Biochemist: The target is the molybdopterin synthase sulfur carrier subunit from Flavobacterium.

Target sequence: MTIQIFGNLNDVVNKPFAVTYPVSVGAFKAILLQHFPELRSMSFQIAIDRQMNEDETLLLTENNEIALLPPFSGG

Starting minibinder: MTIEEVLEKALRKNKEYLKKYIEENLPEGSYSEKQLEYVLLPAENSIIKQVNIYVKLASEELGEEVTEEEVEEAIKKILRKFLEEILAQ

Folding the sequences together gives this model.
């Protein structure tokens, strides 16, 4: 599984961390925040398999692609 | 006139926002084609949430009904074009 970190999020998410699959997006975010507490004060968006995701109940497996992206403000 | 030609004019401000997004949040670097696809996702998602506005605009300008799928496809193509122009600067 590949977790790709974009932009200045790399300054915080800067070391490996373990995740046991399957896991919901919500649980994945909780694990991420446990490893990188500084993220609690930042905004970021999550993409799963090249689609933006807002469903925290979506179930992730080791075959999914996960990307963390800075938020886009379109106006 | 095509859907893309109509919508590109309407999305001119979004090109400016995309440029700012790249400059402020995605430091200079070389991105693979797959990474470029990810870079565009936040902008695509933000704009497509308002697809009904663009469907109405395109239908009015073209004088015919257009589908959400046609508009979404056009938006994605336009944003890719904008990204390529921004990165070429």
């Amino acid at each position: 599984m590949t977790i790709q970190i974009f932009g200045n999020l790399n300054d915080v998410v800067n070391k490996p961390f373990a995740v046991t699959y399957p896991v919901s997006v919500g649980a994945f975010k909780a694990i991420l925040l446990q490893h990188f507490p500084e993220l609690r004060s930042m905004s970021f968006q999550i993409a799963i398999d090249r689609q933006m995701n807002e469903d925290e109940t979506l179930l992730l497996t080791e075959n999914n692609e996960i990307a963390l992206l800075p938020p886009f403000s379109g106006g | 006139m095509t859907i893309e030609e109509v919508l590109e004019k309407a999305l001119r401000k979004n090109k400016e926002y995309l440029k700012k997004y790249i400059e402020e949040n995605l430091p200079e670097g070389s991105y693979s084609e797959k990474q470029l696809e990810y870079v565009l996702l936040p902008a695509e998602n933000s704009i497509i949430k308002q697809v009904n506005i663009y469907v109405k605009l395109a239908s009015e300008e073209l004088g015919e009904e257009v589908t959400e799928e046609e508009v979404e496809e056009a938006i994605k193509k336009i944003l890719r074009k904008f990204l390529e122009e921004i990165l070429a600067q």

Structural biologist: All the structures and binding effects here come from computation, not measurement.

Biochemist: The first round makes the replacement E64->R in the binder. What happens?

Structural biologist: Predicted stability is essentially unchanged. Neither side chain at this loop position keeps contact with the target, which probably explains why reversing the charge matters so little. The starting design remains the incumbent.

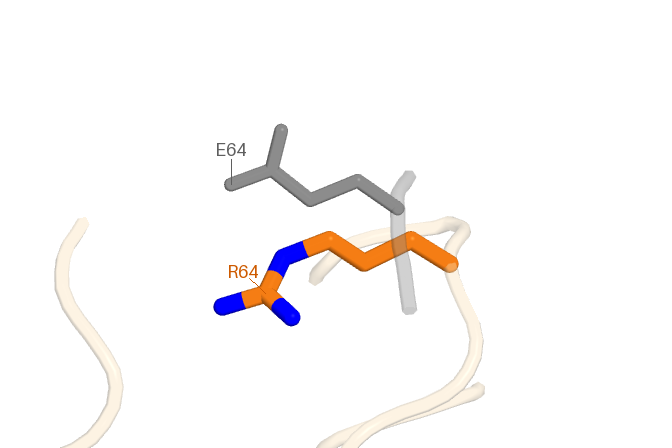
E64->R, with no target residue near enough to draw; close-ups show old side chains in gray, new ones in orange and target residues in blue. Throughout, dashed lines are the polar contacts of just the one model drawn; the text goes by what most predictions agree on, which may be fewer bonds.

Biochemist: What about Y38->F, in the binder's second helix?

Structural biologist: That is predicted to destabilize the complex. Both rings lie against the target's F6, A47, R50 and A67, but only tyrosine can hydrogen-bond to its E65. The hydroxyl seems to matter, so Y38 stays.

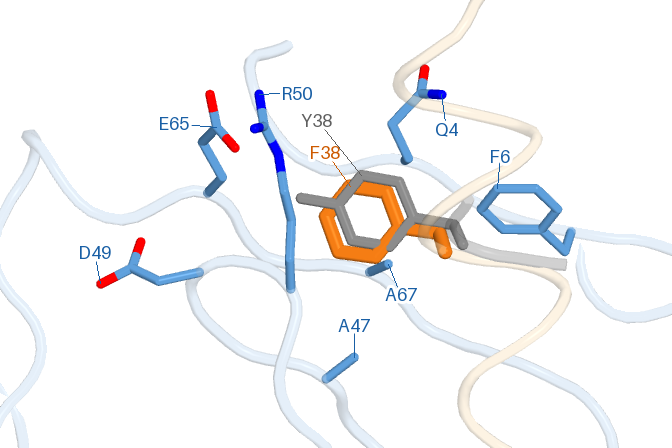
Y38->F with target F6, A47, R50, E65 and A67.

Biochemist: And Y21->F together with L26->N?

Structural biologist: The prediction is a less stable complex. In the first helix, F21 still touches target P70, P71 and F72 but loses the hydrogen bond to the P70 backbone. In the following loop, N26 gives up leucine's contact with target F6, although binder Y31 now reaches that ring. Either loss could be responsible, and neither replacement is kept.

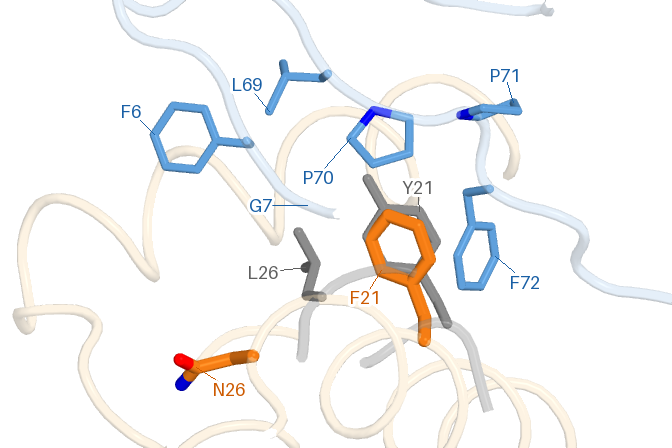
Y21->F and L26->N with target F6, P70, P71 and F72.

Biochemist: How does P42->I fare?

Structural biologist: It is predicted to stabilize the complex and becomes the incumbent. Isoleucine keeps proline's contacts with target M52, L69 and F72 and adds Q45 and P71. Binder N14 and S46 also gain hydrogen bonds to the backbone of the target's tail. The branched side chain plausibly fills this hydrophobic patch better, and it restores a backbone NH to the second helix.

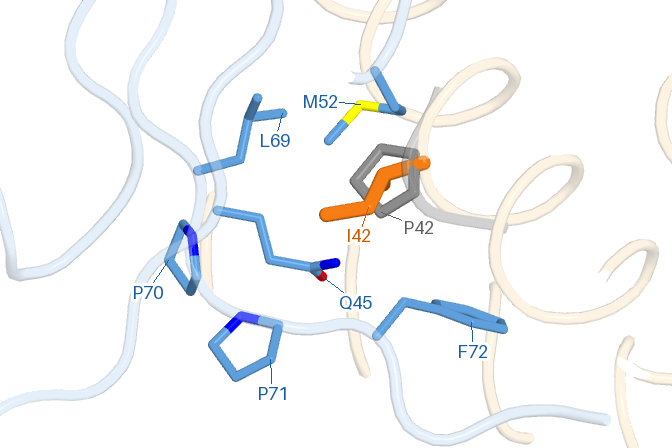
P42->I with target Q45, M52, L69, P71 and F72.

Biochemist: What does Y21->L do?

Structural biologist: Predicted destabilization is large, and the binder can no longer be placed reliably on the target. Leucine lacks both the ring that meets target P70, P71 and F72 and the hydroxyl that bonds to P70, so hydrophobicity alone appears insufficient. Y21 is retained.

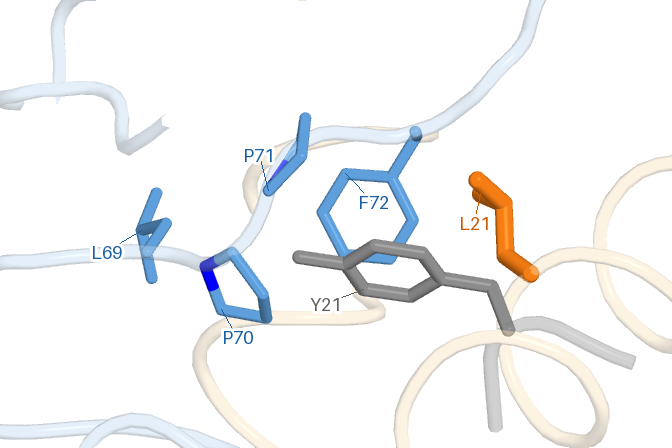
Y21->L with target L69, P70, P71 and F72.

Biochemist: Suppose Y21->F is paired with Y38->Q?

Structural biologist: The pair is predicted to destabilize the complex severely and is dropped. The binding arrangement is too uncertain to read new contacts from. Position 21 loses the hydroxyl that reaches target P70, and position 38 loses the ring that covers target F6, A47, R50, A67 and L69, but their effects cannot be separated.

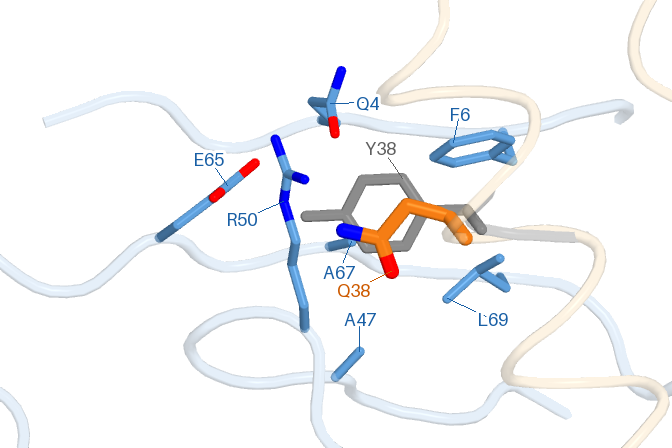
Y38->Q with target F6, A47, R50, E65, A67 and L69.

Biochemist: Next, S46->T with Q50->R?

Structural biologist: Together they are predicted to stabilize the complex, and both enter the incumbent. The contacts do not explain why. T46 still touches target F72 but loses serine's backbone hydrogen bonds to F72 and G74, while binder R50 meets target G75 just as glutamine does. A positive charge might suit the end of the target chain, but neither replacement can be credited alone.

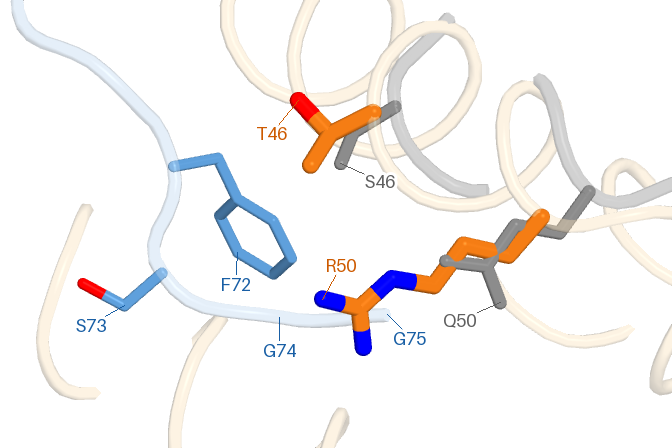
S46->T and Q50->R with target F72, S73, G74 and G75.

Biochemist: What comes of N14->T, in the first helix?

Structural biologist: It is expected to destabilize the complex, so N14 stays. Threonine preserves the hydrogen bond to the target's G75 backbone and adds a contact with F72. However, binder I47 loses target F72 and binder R50 loses G75, suggesting that the branched side chain shifts the tail away from the second helix.

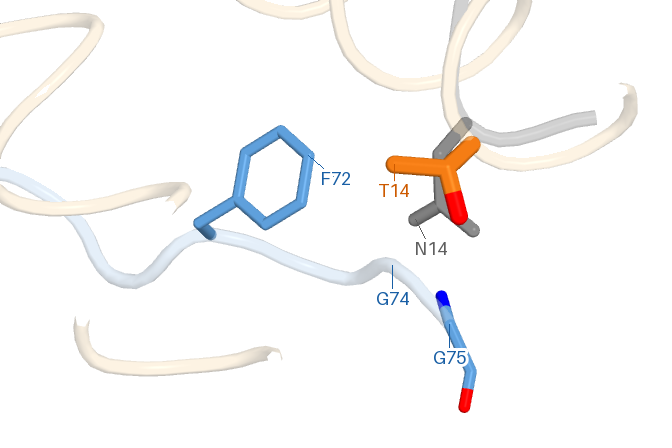
N14->T with target F72, G74 and G75.

Biochemist: And R50->K on the binder?

Structural biologist: The complex is predicted to be about as stable as before. Lysine touches target G75 as arginine does, so either long, positive side chain seems to serve. The incumbent keeps arginine.

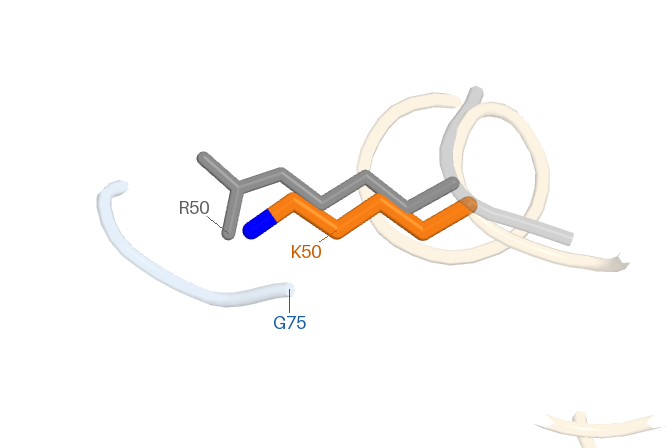
Binder R50->K with target G75.

Biochemist: What happens with I42->F?

Structural biologist: Phenylalanine is predicted to destabilize the complex. It reaches target I46 and A47 but gives up P71 and F72, while binder Y21 loses its side-chain contact with target P70 and binder Y38 loses L69. The ring may be too bulky to fit without disturbing those tyrosines. Isoleucine stays.

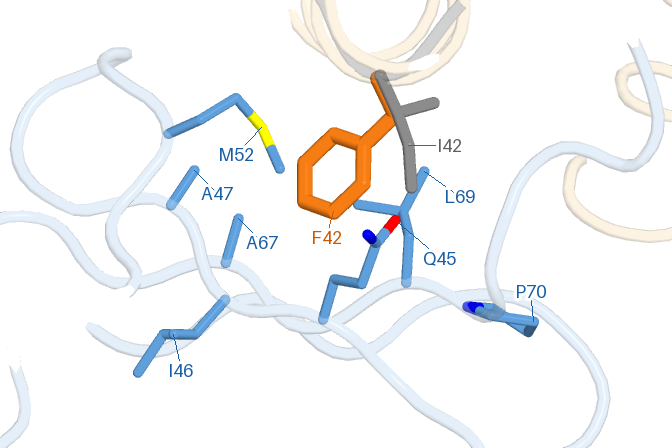
I42->F with target Q45, I46, A47, M52 and L69.

Biochemist: How about N45->M plus K49->A, both in the second helix?

Structural biologist: A large destabilization is predicted, and the incumbent stands. Methionine touches target M52 just as asparagine does, but alanine cannot make lysine's salt bridge to target E54. That lost charge pair is the likelier cause, though neither replacement is tested alone.

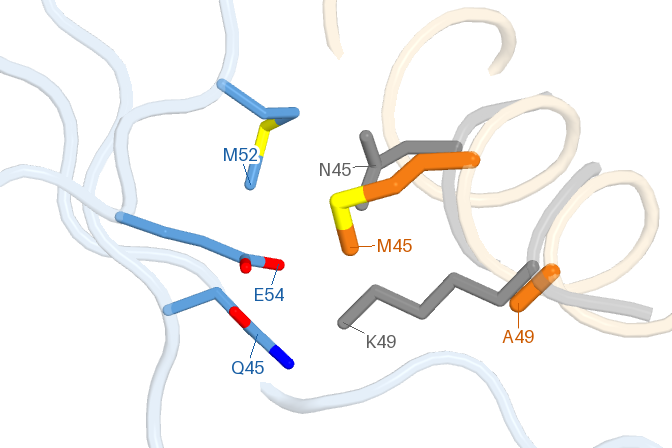
N45->M and K49->A with target Q45, M52 and E54.

Biochemist: And N45->Y by itself?

Structural biologist: This replacement is predicted to stabilize the complex and joins the incumbent. Tyrosine keeps target M52 and extends to E54, lying against it and forming a hydrogen bond. A ring with a polar tip seems to suit these hydrophobic and acidic neighbors, even though binder Q35 loses target F6 and binder Y38 loses A47.

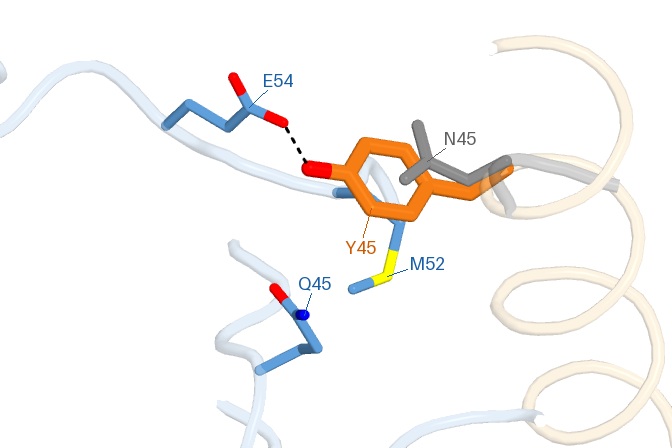
N45->Y with target Q45, M52 and E54.

Biochemist: What does V71->A do in the third helix?

Structural biologist: It neither stabilizes nor destabilizes the predicted complex appreciably. Both side chains are off the interface. A salt bridge appears between binder E37 and target R50 without evident benefit, and V71 remains.

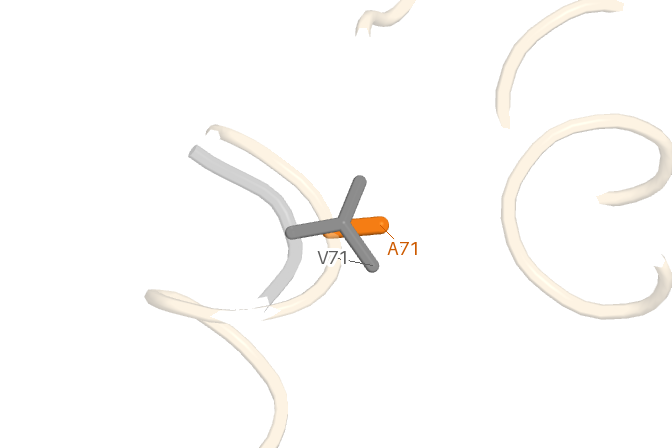
V71->A, with no target residue close enough to show.

Biochemist: What about Y17->K, in the first helix?

Structural biologist: Predicted stability holds level. Tyrosine lies along target F72, S73 and G74, whereas lysine touches F72 and hydrogen-bonds to the S73 backbone. The new bond may offset the lost ring contacts. The incumbent keeps Y17.

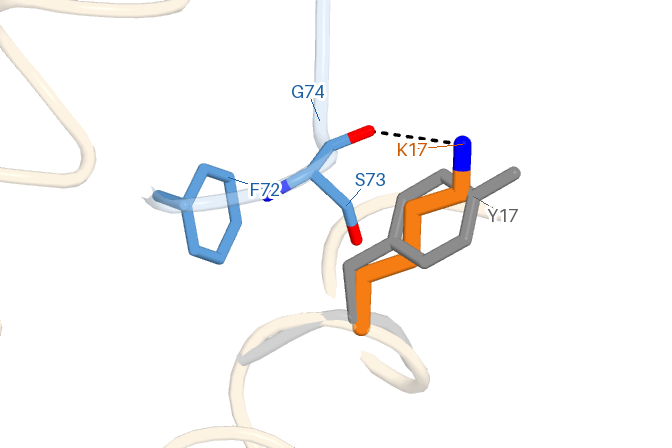
Y17->K with target F72, S73 and G74.

Biochemist: And E61->A?

Structural biologist: No real change in stability is predicted. This part of the second helix does not engage the target with either residue, and the replacement is not carried forward.

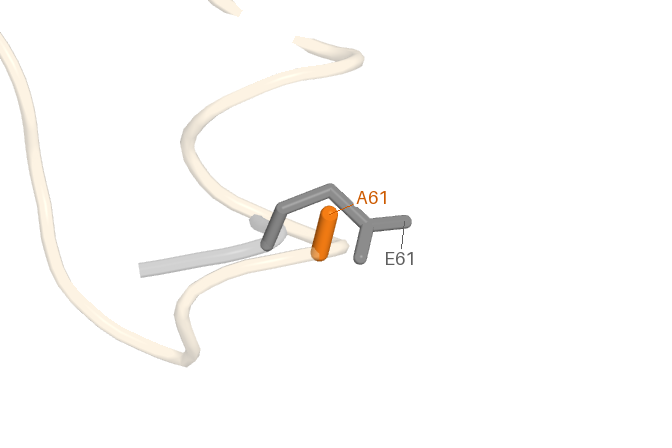
E61->A, with no target residue within drawing range.

Biochemist: How does L41->Q turn out?

Structural biologist: The model predicts that it destabilizes the complex. Leucine rests against the target loop of R50, Q51 and M52, which glutamine only grazes. That surface probably favors a nonpolar partner, since it includes methionine and the carbon stems of the other side chains. L41 is kept.

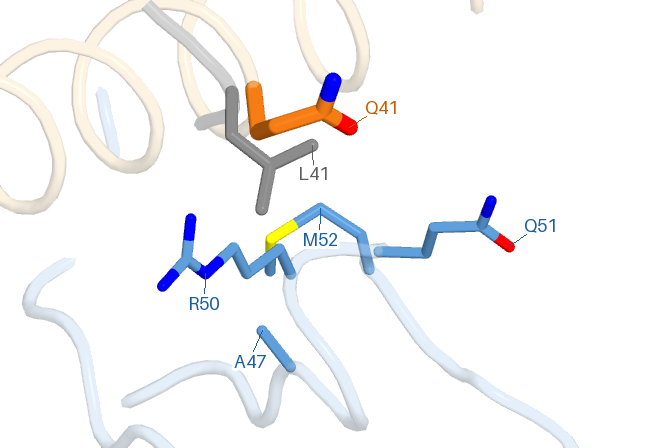
L41->Q with target A47, R50, Q51 and M52.

Biochemist: What follows from V55->I?

Structural biologist: The predicted complex is no more or less stable to speak of. Neither residue has lasting contact with the target from this spot on the second helix, so the incumbent is unchanged.

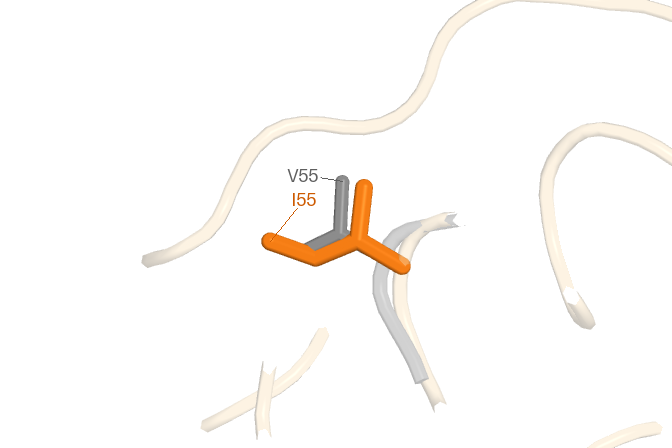
V55->I, with no target residue near enough to appear.

Biochemist: Now I42->P together with I47->H?

Structural biologist: They are predicted to destabilize the complex strongly, and both are discarded. Proline undoes an earlier gain, losing target Q45 although it picks up L69. Histidine loses isoleucine's contacts with target F72 and G75, and binder L18 also parts from F72. The hydrophobic surround of F72 appears to loosen, but each replacement's share is unknown.

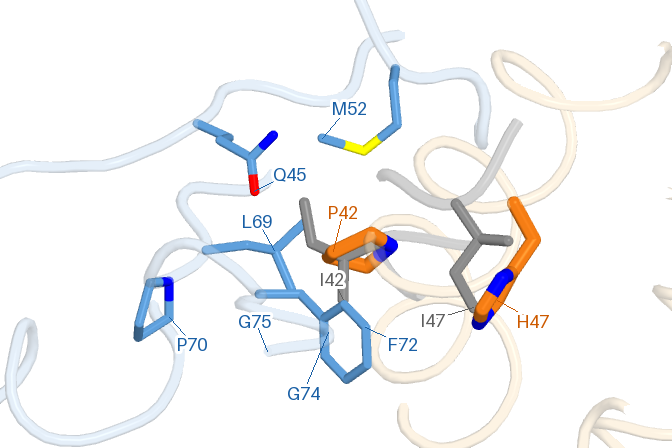
I42->P and I47->H with target Q45, M52, L69, F72 and G75.

Biochemist: And I47->V?

Structural biologist: That leaves predicted stability much the same. Valine keeps target G75 but no longer reaches F72, so that particular contact seems dispensable on its own. I47 stays.

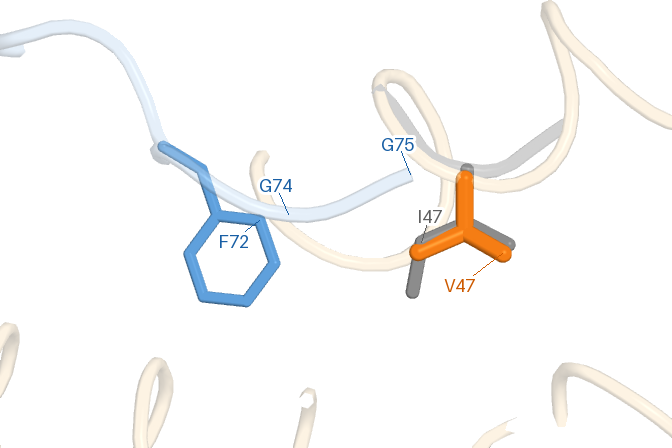
I47->V with target F72, G74 and G75.

Biochemist: Which design is best overall?

Structural biologist: The incumbent carrying P42->I, N45->Y, S46->T and Q50->R. Its predicted complex is far more stable than the starting one, and its interface is modelled with confidence.

Final sequence: MTIEEVLEKALRKNKEYLKKYIEENLPEGSYSEKQLEYVLLIAEYTIIKRVNIYVKLASEELGEEVTEEEVEEAIKKILRKFLEEILAQ

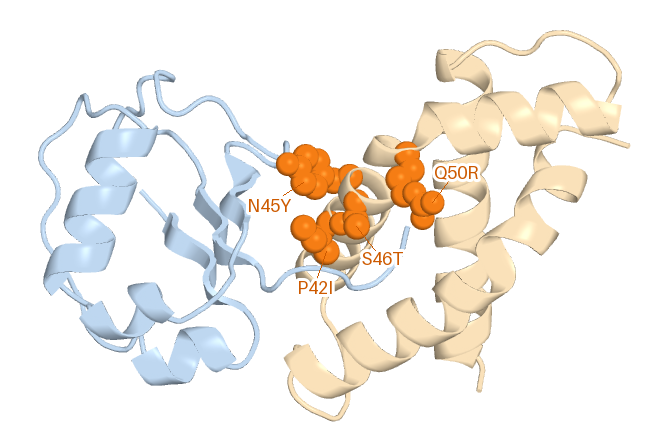
The whole final complex, with the target in pale blue, the binder in pale orange and side chains that differ from the start as orange spheres.

Biochemist: So what does this target want from a binder?

Structural biologist: The predictions favor tyrosines that combine ring contact with a hydrogen bond: binder Y21 at target P70 to F72, Y38 on the strand surface around target F6 and E65, and Y45 at target M52 and E54. Near M52 they favor medium-sized aliphatic side chains, leucine at binder position 41 and isoleucine at 42. Binder K49 is probably worth keeping for its salt bridge to target E54.

Along the target's F72 to G75 tail, they favor asparagine at binder position 14 and the pairing of threonine at 46 with arginine or lysine at 50. Position 17 accepts tyrosine or lysine, and 47 accepts isoleucine or valine. They argue against leucine at 21, losing the hydroxyl at 38, glutamine at 41, proline or phenylalanine at 42, and threonine at 14. The replacements tried away from the interface, at 55, 61, 64 and 71, offer no predicted gain.